The surface that the binder covered was a largely hydrophobic stretch of strands and neighbouring loops, edged with lysine and arginine, on a DUF1064 domain-containing protein from a marine sediment metagenome.

The target sequence was: MNGKKKYRNTPTYYNGLRFDSKAEGARAQELDMQKHVGAILFWLPQVTFRLGCAENKYRVDFLVVTKEGVRAEDVKGMETAKFKRDKKLWKAYGPCDLWIVRRQAKGWKMDIVEPSNTGQA

The starting design, a helical minibinder of 89 residues, was: MSQSEELRELFREIVEAAKEGKPVPELMKKLLAVIIAYYSPEERREQLEQVERQIDEADDRLFGGSDASPEEIKRARRELKETYRRLVR

Structure prediction before any mutation:
């Protein structure tokens, strides 16, 4: 056995989950490493939020829970008109920061969408 | 209370419970219960399938301490999956 079945030579699932893109799968592996070393507590895949009304659904790739807070992550390959609209809705109605995560040659680039703090009593 | 305000409050409660050392399965259960309340039946079923897979693949240390037997860990995984199935109904 000389490693012919390594992830580079055959497709693999991570934790039994099939991911829609290689970047999403790689991010899940990164999050599990962060969980292993205690940087995050856990994560949930494919979490859907209603932004403002029931018709405005936005599914994030990951919801990540740490001792410092909760964040959402969306692994982005391409920016679409739908995503630009959803980003505006997240800024208005999102319950936590949204990290737009892009795979780089080494590591990850994150752009953070911070929701408004102007919620009113 | 708006949905965002409700979820922000939940997230603060989850983080506070985590700082108090509450176990991860308890935190996941509380979080999922509130999140899936906003889902259609189809969305709940899809989320349940993803969560069950996560429970099956999660590190044994999340379901028991160093002293937990393999049988205790298997039971804890099963009980957590059953809890989520009840939440979906």
């Amino acid at each position: 056995m000389n490693g012919k079945k390594k992830y580079r030579n055959t497709p693999t699932y991570y934790n039994g989950l099939r991911f829609d893109s290689k970047a999403e799968g790689a991010r899940a592996q990164e999050l599990d490493m962060q969980k292993h070393v205690g940087a995050i507590l856990f994560w949930l895949p494919q979490v859907t939020f209603r932004l403002g009304c029931a018709e405005n659904k936005y599914r994030v790739d990951f919801l990540v829970v740490t001792k410092e807070g909760v964040r959402a992550e969306d692994v982005k390959g391409m920016e679409t008109a739908k995503f630009k609209r959803d980003k505006k809705l997240w800024k208005a109605y999102g319950p936590c920061d949204l990290w737009i995560v892009r795979r780089q040659a080494k590591g990850w680039k994150m752009d953070i969408v911070e929701p408004s703090n102007t919620g009113q009593a | 209370m708006s949905q965002s305000e409700e979820l922000r409050e939940l997230f603060r409660e989850i983080v506070e419970a985590a700082k108090e050392g509450k176990p991860v399965p308890e935190l996941m259960k509380k979080l999922l219960a509130v999140i899936i309340a906003y889902y259609s039946p189809e969305e709940r079923r899809e989320q349940l399938e993803q969560v069950e897979r996560q429970i099956d693949e999660a590190d044994d240390r999340l379901f028991g301490g160093s002293d937990a037997s393999p049988e205790e860990i298997k039971r804890a995984r099963r009980e957590l999956k059953e809890t989520y199935r009840r939440l979906v109904r």

All structures and effects on binding here came from computation, so they are presumably reasonable guesses rather than measurements. Each candidate made several replacements in the parent, the best binder so far, which changed only when a candidate improved on it.

The first candidate's p.Leu32Lys, p.Ile35Glu and p.Gln54Met were predicted to make it bind far worse. In the parent, Leu32 and Ile35 of helix 2 rested on target Leu44 and Val47, and Gln54 on target Leu17. The candidate could not be placed reliably, plausibly because two charges now faced a hydrophobic patch.

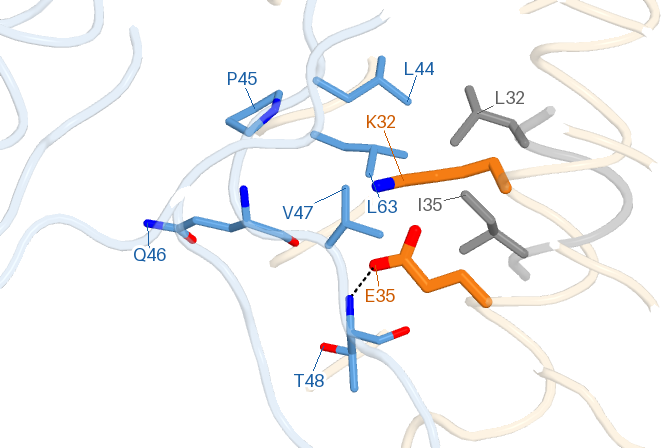
Replacements p.Ile35Glu and p.Leu32Lys near target Leu44 and Val47, with old side chains gray, new ones orange and target residues blue. Here and below, any dashes link polar atoms that lie close in one sampled model; the text counts only contacts that most of the models share.

With p.Ser4Leu, p.Leu27Met and p.Arg61Gln in place, the binder was predicted to roughly match the parent. Leu4 traded serine's hydrogen bond to the backbone of target Tyr93 for packing against that residue and Pro95, perhaps an even exchange. Met27 still leaned on target Phe42, and position 61 remained peripheral.

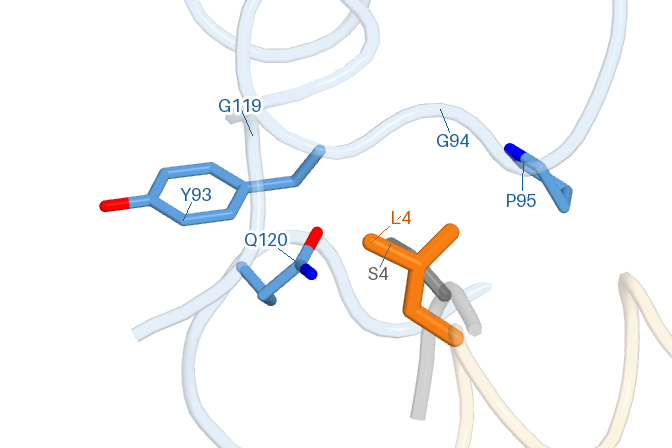
Replacement p.Ser4Leu beside target Tyr93 and Pro95.

Next came p.Phe11Gln, p.Leu31Gln and p.Arg61Asn, and the predicted hold was looser. Phe11 of helix 1 had nestled among target Leu63, Val70, Pro95 and Cys96; glutamine kept only Val70 and bonded to the Pro95 backbone. Gln31 mostly withdrew from leucine's partners, target Phe42, Leu44 and Leu63. Polar amides were probably poor substitutes on such oily surfaces.

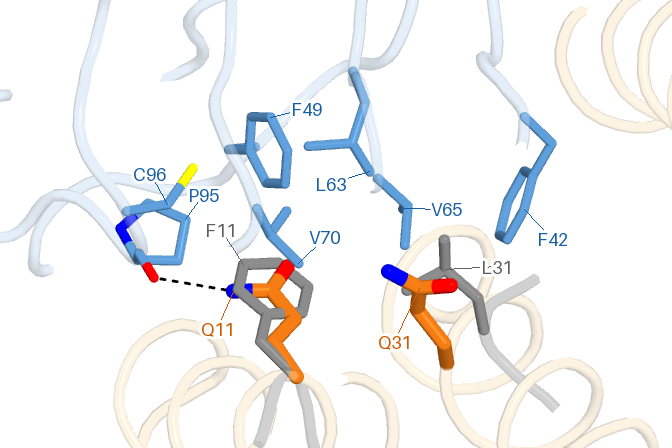
Replacements p.Phe11Gln and p.Leu31Gln among target Phe42, Leu63, Val70 and Pro95.

Together, p.Lys19Arg, p.Tyr39Met and p.Phe63Leu made the binder bind better in the prediction. Arg19 hydrogen-bonded to the backbone of target Lys67, which lysine had only grazed. Met39 gave up tyrosine's contacts with target Thr48, and binder position 63 stayed off the interface. The binder also shifted, bringing Gln50 and Val51 of helix 3 onto target Leu17 and Leu44. No single replacement could be credited, and all three were carried into the new parent.

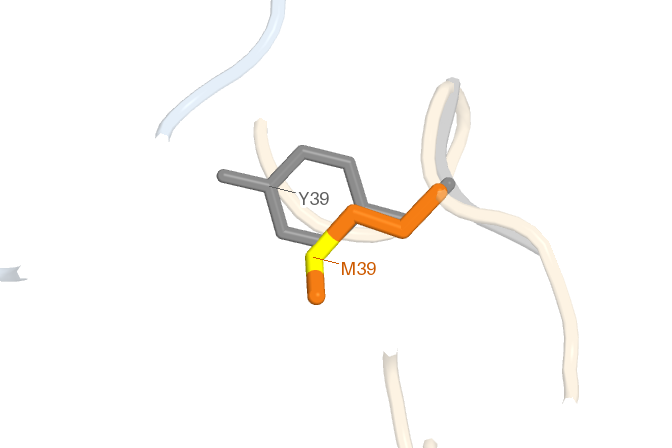
Replacement p.Tyr39Met, with the old binder laid onto the new pose and no target residue close enough to draw.

With p.Phe11Asn, p.Gln54Lys and p.Glu57Lys, the binder was expected to underperform that parent by a wide margin. Asn11 bonded to the backbone of target Val70 but left most of phenylalanine's pocket empty. Lys54 lost glutamine's hydrogen bonds to target Lys35 and Trp43, and Lys57 gave up a salt bridge to the same Lys35. Added positive charge probably suited this lysine's surroundings poorly.

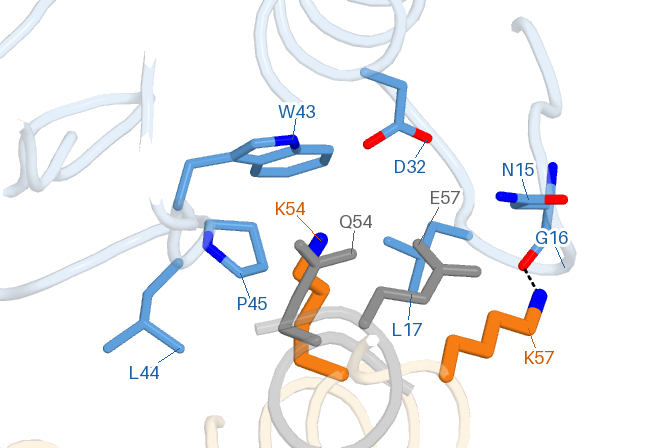
Replacements p.Gln54Lys and p.Glu57Lys near target Asn15, Asp32, Trp43 and Leu44.

After p.Arg8Pro, p.Val15Gly and p.Glu57Asp, the modelled hold was looser. Pro8 still touched target Pro95 but lost arginine's hydrogen bond to the Gly94 backbone, and Gly15 had no side chain to lay against target Gly69. Asp57 preserved the salt bridge to target Lys35. Proline and glycine both tend to destabilize helices, so helix 1 itself may have suffered.

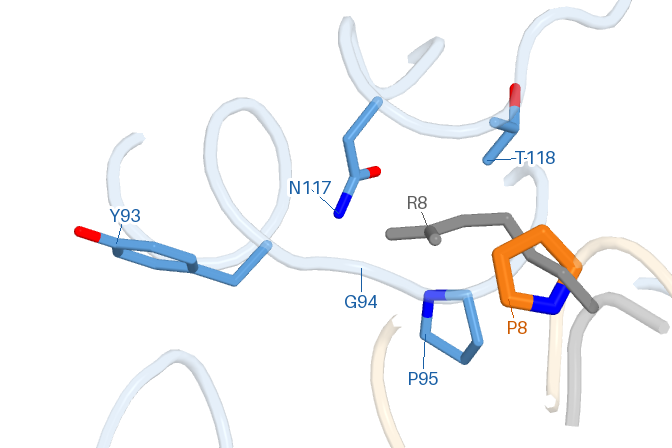
Replacement p.Arg8Pro beside target Gly94, Pro95 and Thr118.

The replacements p.Phe11Leu, p.Arg19Glu and p.Arg61Glu were predicted to weaken binding greatly. Of phenylalanine's partners, Leu11 reached only target Val70, suggesting that this pocket needed size as well as hydrophobicity. Glu19 lost the bond to the backbone of target Lys67, since a carboxylate cannot donate a hydrogen bond as arginine does. Glu61 made no lasting contact.

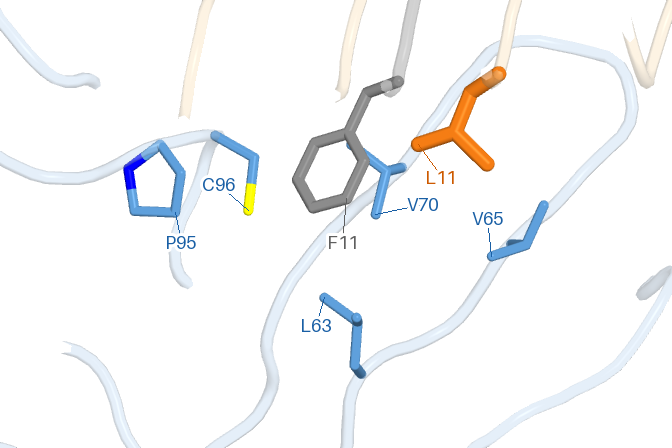
Replacement p.Phe11Leu facing target Leu63, Val70, Pro95 and Cys96.

Carrying p.Gln3Arg, p.Glu43Ser and p.Leu62Met, the binder fell far behind the parent in the prediction. Gln3 had bonded to the backbones of target Thr48 and Arg50, whereas Arg3 put a like charge beside Arg50. Ser43 dropped a salt bridge to target Arg59, so both replacements probably worsened the charge match. The binder shifted, and Met62 touched target Lys35 and Phe42 where leucine had touched Leu41 and Phe42.

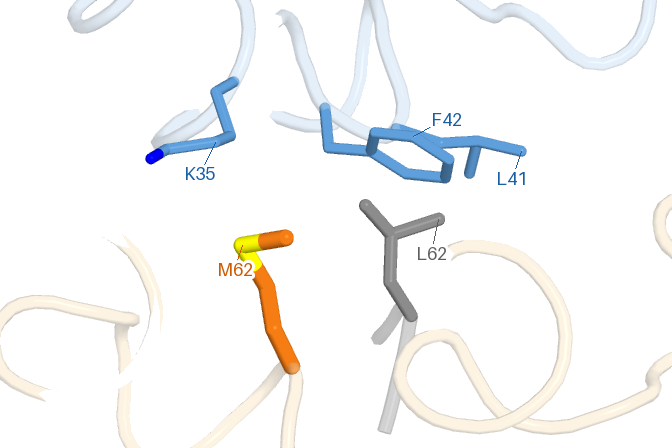
Replacement p.Leu62Met near target Lys35, Leu41 and Phe42, with the old binder laid onto the new pose.

The next change was p.Leu7Ile, p.Ala58Lys and p.Arg61Lys, and the computed hold was much looser. Ile7 kept leucine's partners, target Phe49 and Pro95, and position 61 again contributed little. Lys58, in a loop, left target Phe42 and hovered near Lys35, while binder Gln54 lost its bond to target Trp43. A charge at this hydrophobic contact was a plausible cause.

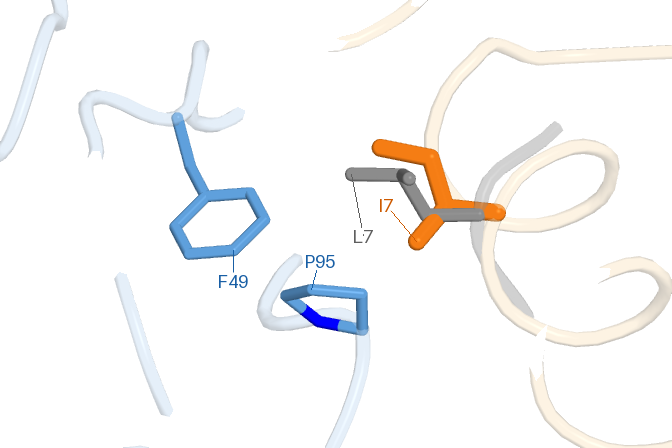
Replacement p.Leu7Ile against target Phe49 and Pro95.

Introducing p.Glu9Arg, p.Ala58Met and p.Arg89Gln made the binder bind better, as modelled. Only position 58 touched the target steadily, and methionine's longer, flexible side chain may have fitted target Phe42 better than alanine. Elsewhere, binder Val15, Leu32 and Gln47 gained packing on target Lys67, Leu44 and Pro45, although some other contacts were lost. All three replacements passed into the new parent, their separate contributions unknown.

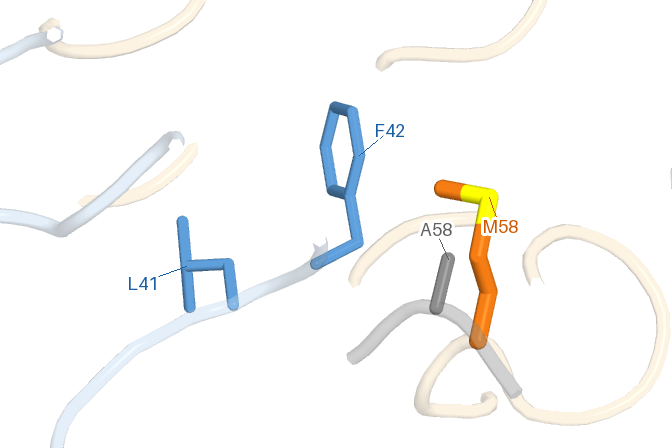
Replacement p.Ala58Met beside target Leu41 and Phe42.

With p.Leu31Pro, p.Ile35Val and p.Gln47Arg in place, the binder was predicted to underperform the parent badly. Val35 still met target Val47, and Arg47 stayed on target Pro45, adding a backbone hydrogen bond. Leu31 had by now only brushed the target, so proline more likely did harm by distorting helix 2. Binder Val15 and Arg19 also let go of target Lys67.

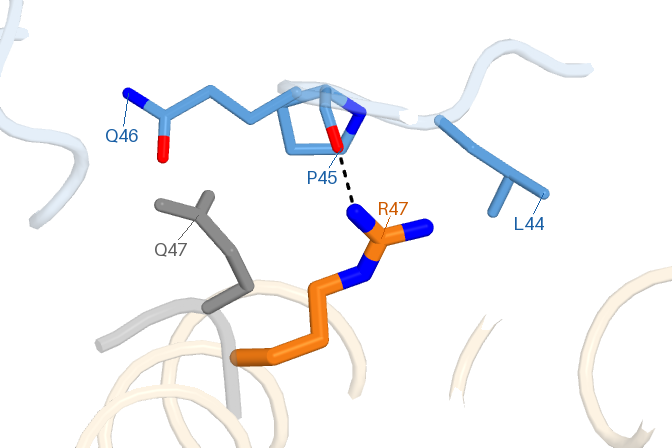
Replacement p.Gln47Arg near target Leu44, Pro45 and Gln46.

For p.Gln3Phe, p.Ala18Thr and p.Arg19His, the expected hold was looser. Phe3 lay against target Phe49 and Arg50 but could not make glutamine's backbone hydrogen bonds. His19 kept the bond to target Lys67 without arginine's packing, and position 18 stayed marginal. Weaker anchoring at the ends of helix 1 may have been responsible.

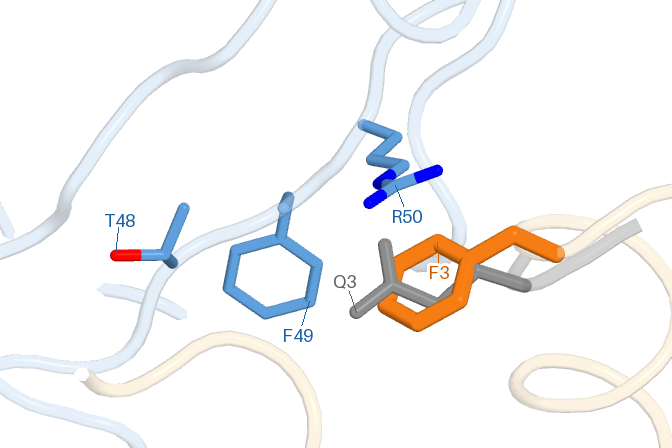
Replacement p.Gln3Phe beside target Thr48, Phe49 and Arg50.

The set p.Arg8Tyr, p.Tyr38Ser and p.Glu49Arg left predicted binding about the same. Tyr8 lost the bond to target Gly94 but spread across Pro95, Thr118 and Gly119. Ser38 added hydrogen bonds to target Arg50, and Arg49 reached target Gly16 and Leu17. Gains and losses may have cancelled; extra contacts alone were not enough.

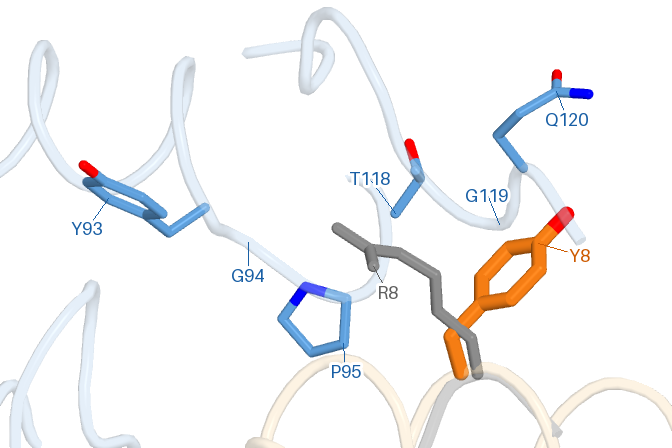
Replacement p.Arg8Tyr near target Pro95, Thr118 and Gly119.

With p.Gln3Asp, p.Ser4Glu and p.Arg19Lys, the binder roughly equalled the parent in the prediction. Asp3 gave up glutamine's backbone bonds, Glu4 swapped serine's bond for packing on target Tyr93 and Pro95, and Lys19 touched target Lys67 without bonding. The contacts did not explain this tolerance, but it suggested that none of those bonds was indispensable.

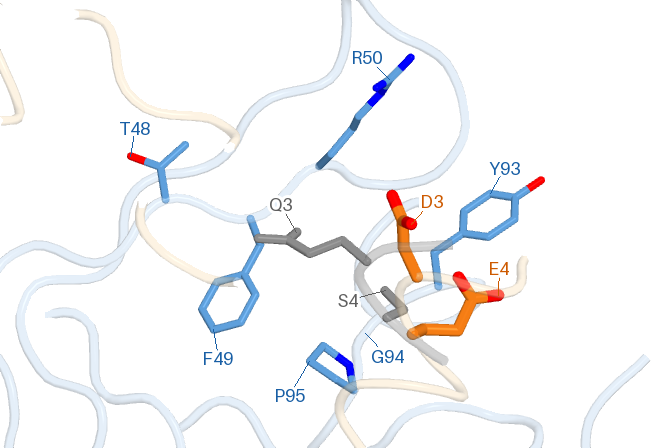
Replacements p.Ser4Glu and p.Gln3Asp near target Arg50, Tyr93 and Pro95.

A candidate with p.Arg8Met, p.Val15Thr and p.Arg19His had a looser computed hold. Met8 stayed on target Pro95 and reached Gly119 but lost the Gly94 bond, while Thr15 and His19 kept their predecessors' partners. So small a change in contacts explained little, though threonine is more polar than valine and histidine shorter than arginine.

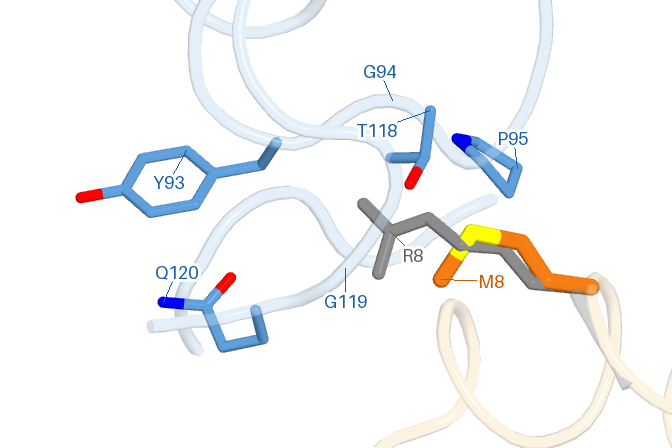
Replacement p.Arg8Met near target Gly94, Pro95 and Gly119.

The replacements p.Ser4Val, p.Gln47Ile and p.Gln50Tyr made little difference to predicted binding. Val4 traded its predecessor's hydrogen bond for packing on target Pro95, and Ile47 kept target Pro45 but not Gln46. Tyr50 retained target Leu17, Trp43 and Pro45 and added Asn15, a gain perhaps offset by packing lost at binder Leu7, Val51 and Gln54.

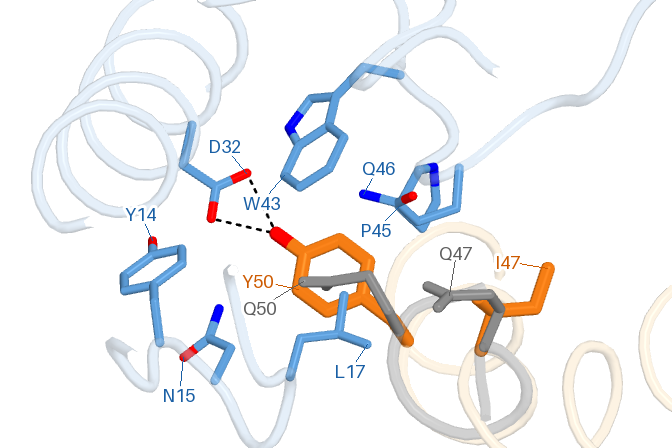
Replacements p.Gln50Tyr and p.Gln47Ile near target Asn15, Leu17, Trp43 and Pro45.

With p.Glu5Ala, p.Ala18Pro and p.Met58Ile in place, the binder was predicted to underperform the parent. Ile58 still rested on target Phe42, and positions 5 and 18 lost only faint contacts. Proline may have disturbed helix 1, where Gln3 came away from target Thr48 and Phe49, and Val15 from target Lys67.

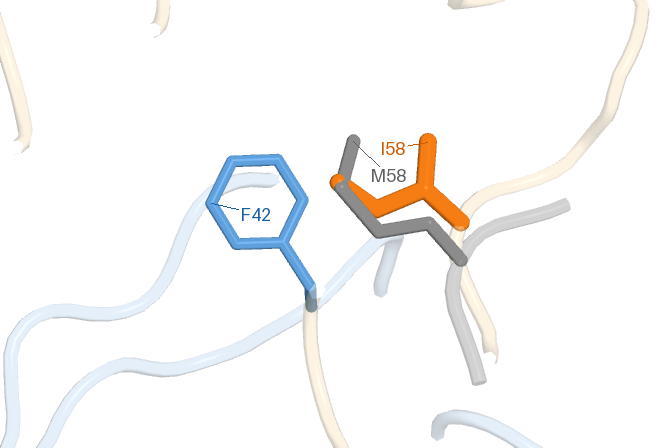
Replacement p.Met58Ile against target Phe42.

The best design overall therefore combined p.Lys19Arg, p.Tyr39Met and p.Phe63Leu with p.Glu9Arg, p.Ala58Met and p.Arg89Gln. It was predicted to bind far better than the start, with a confidently modelled interface.

Its sequence was: MSQSEELRRLFREIVEAAREGKPVPELMKKLLAVIIAYMSPEERREQLEQVERQIDEMDDRLLGGSDASPEEIKRARRELKETYRRLVQ

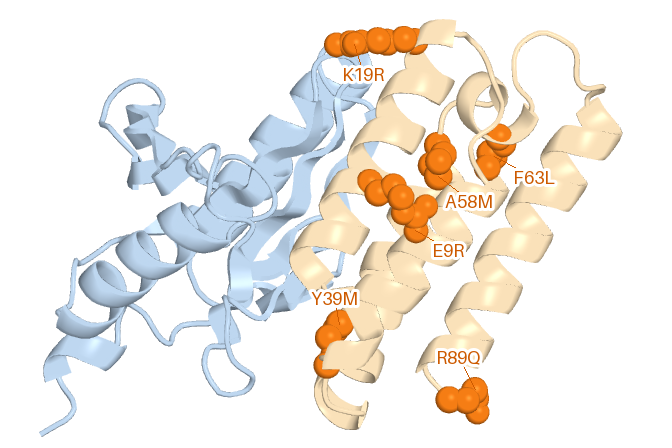
The whole final complex, with the target pale blue, the binder pale orange and side chains that differ from the start as orange spheres.

Although no replacement was tested alone, the predictions favored a hydrophobic centre. Binder position 11 was best served by a large aromatic ring among target Leu63, Val70, Pro95 and Cys96, flanked by nonpolar Leu7 and Val15. Binder Met28, Leu32, Ile35, Val51, Met58 and Leu62 supplied nonpolar cover for the target's Leu41 to Val47 stretch.

At the rim, the predictions favored a long, basic side chain at binder position 19 against target Lys67, Gln54 bonding to target Lys35 and Trp43, and acidic side chains at binder positions 43 and 57 facing target Arg59 and Lys35. Binder position 4 tolerated varied chemistry. They disfavored shrinking Phe11, placing charges on the hydrophobic patch, adding positive charge beside target Lys35 or Arg50, and putting proline or glycine into the binder's contacting helices.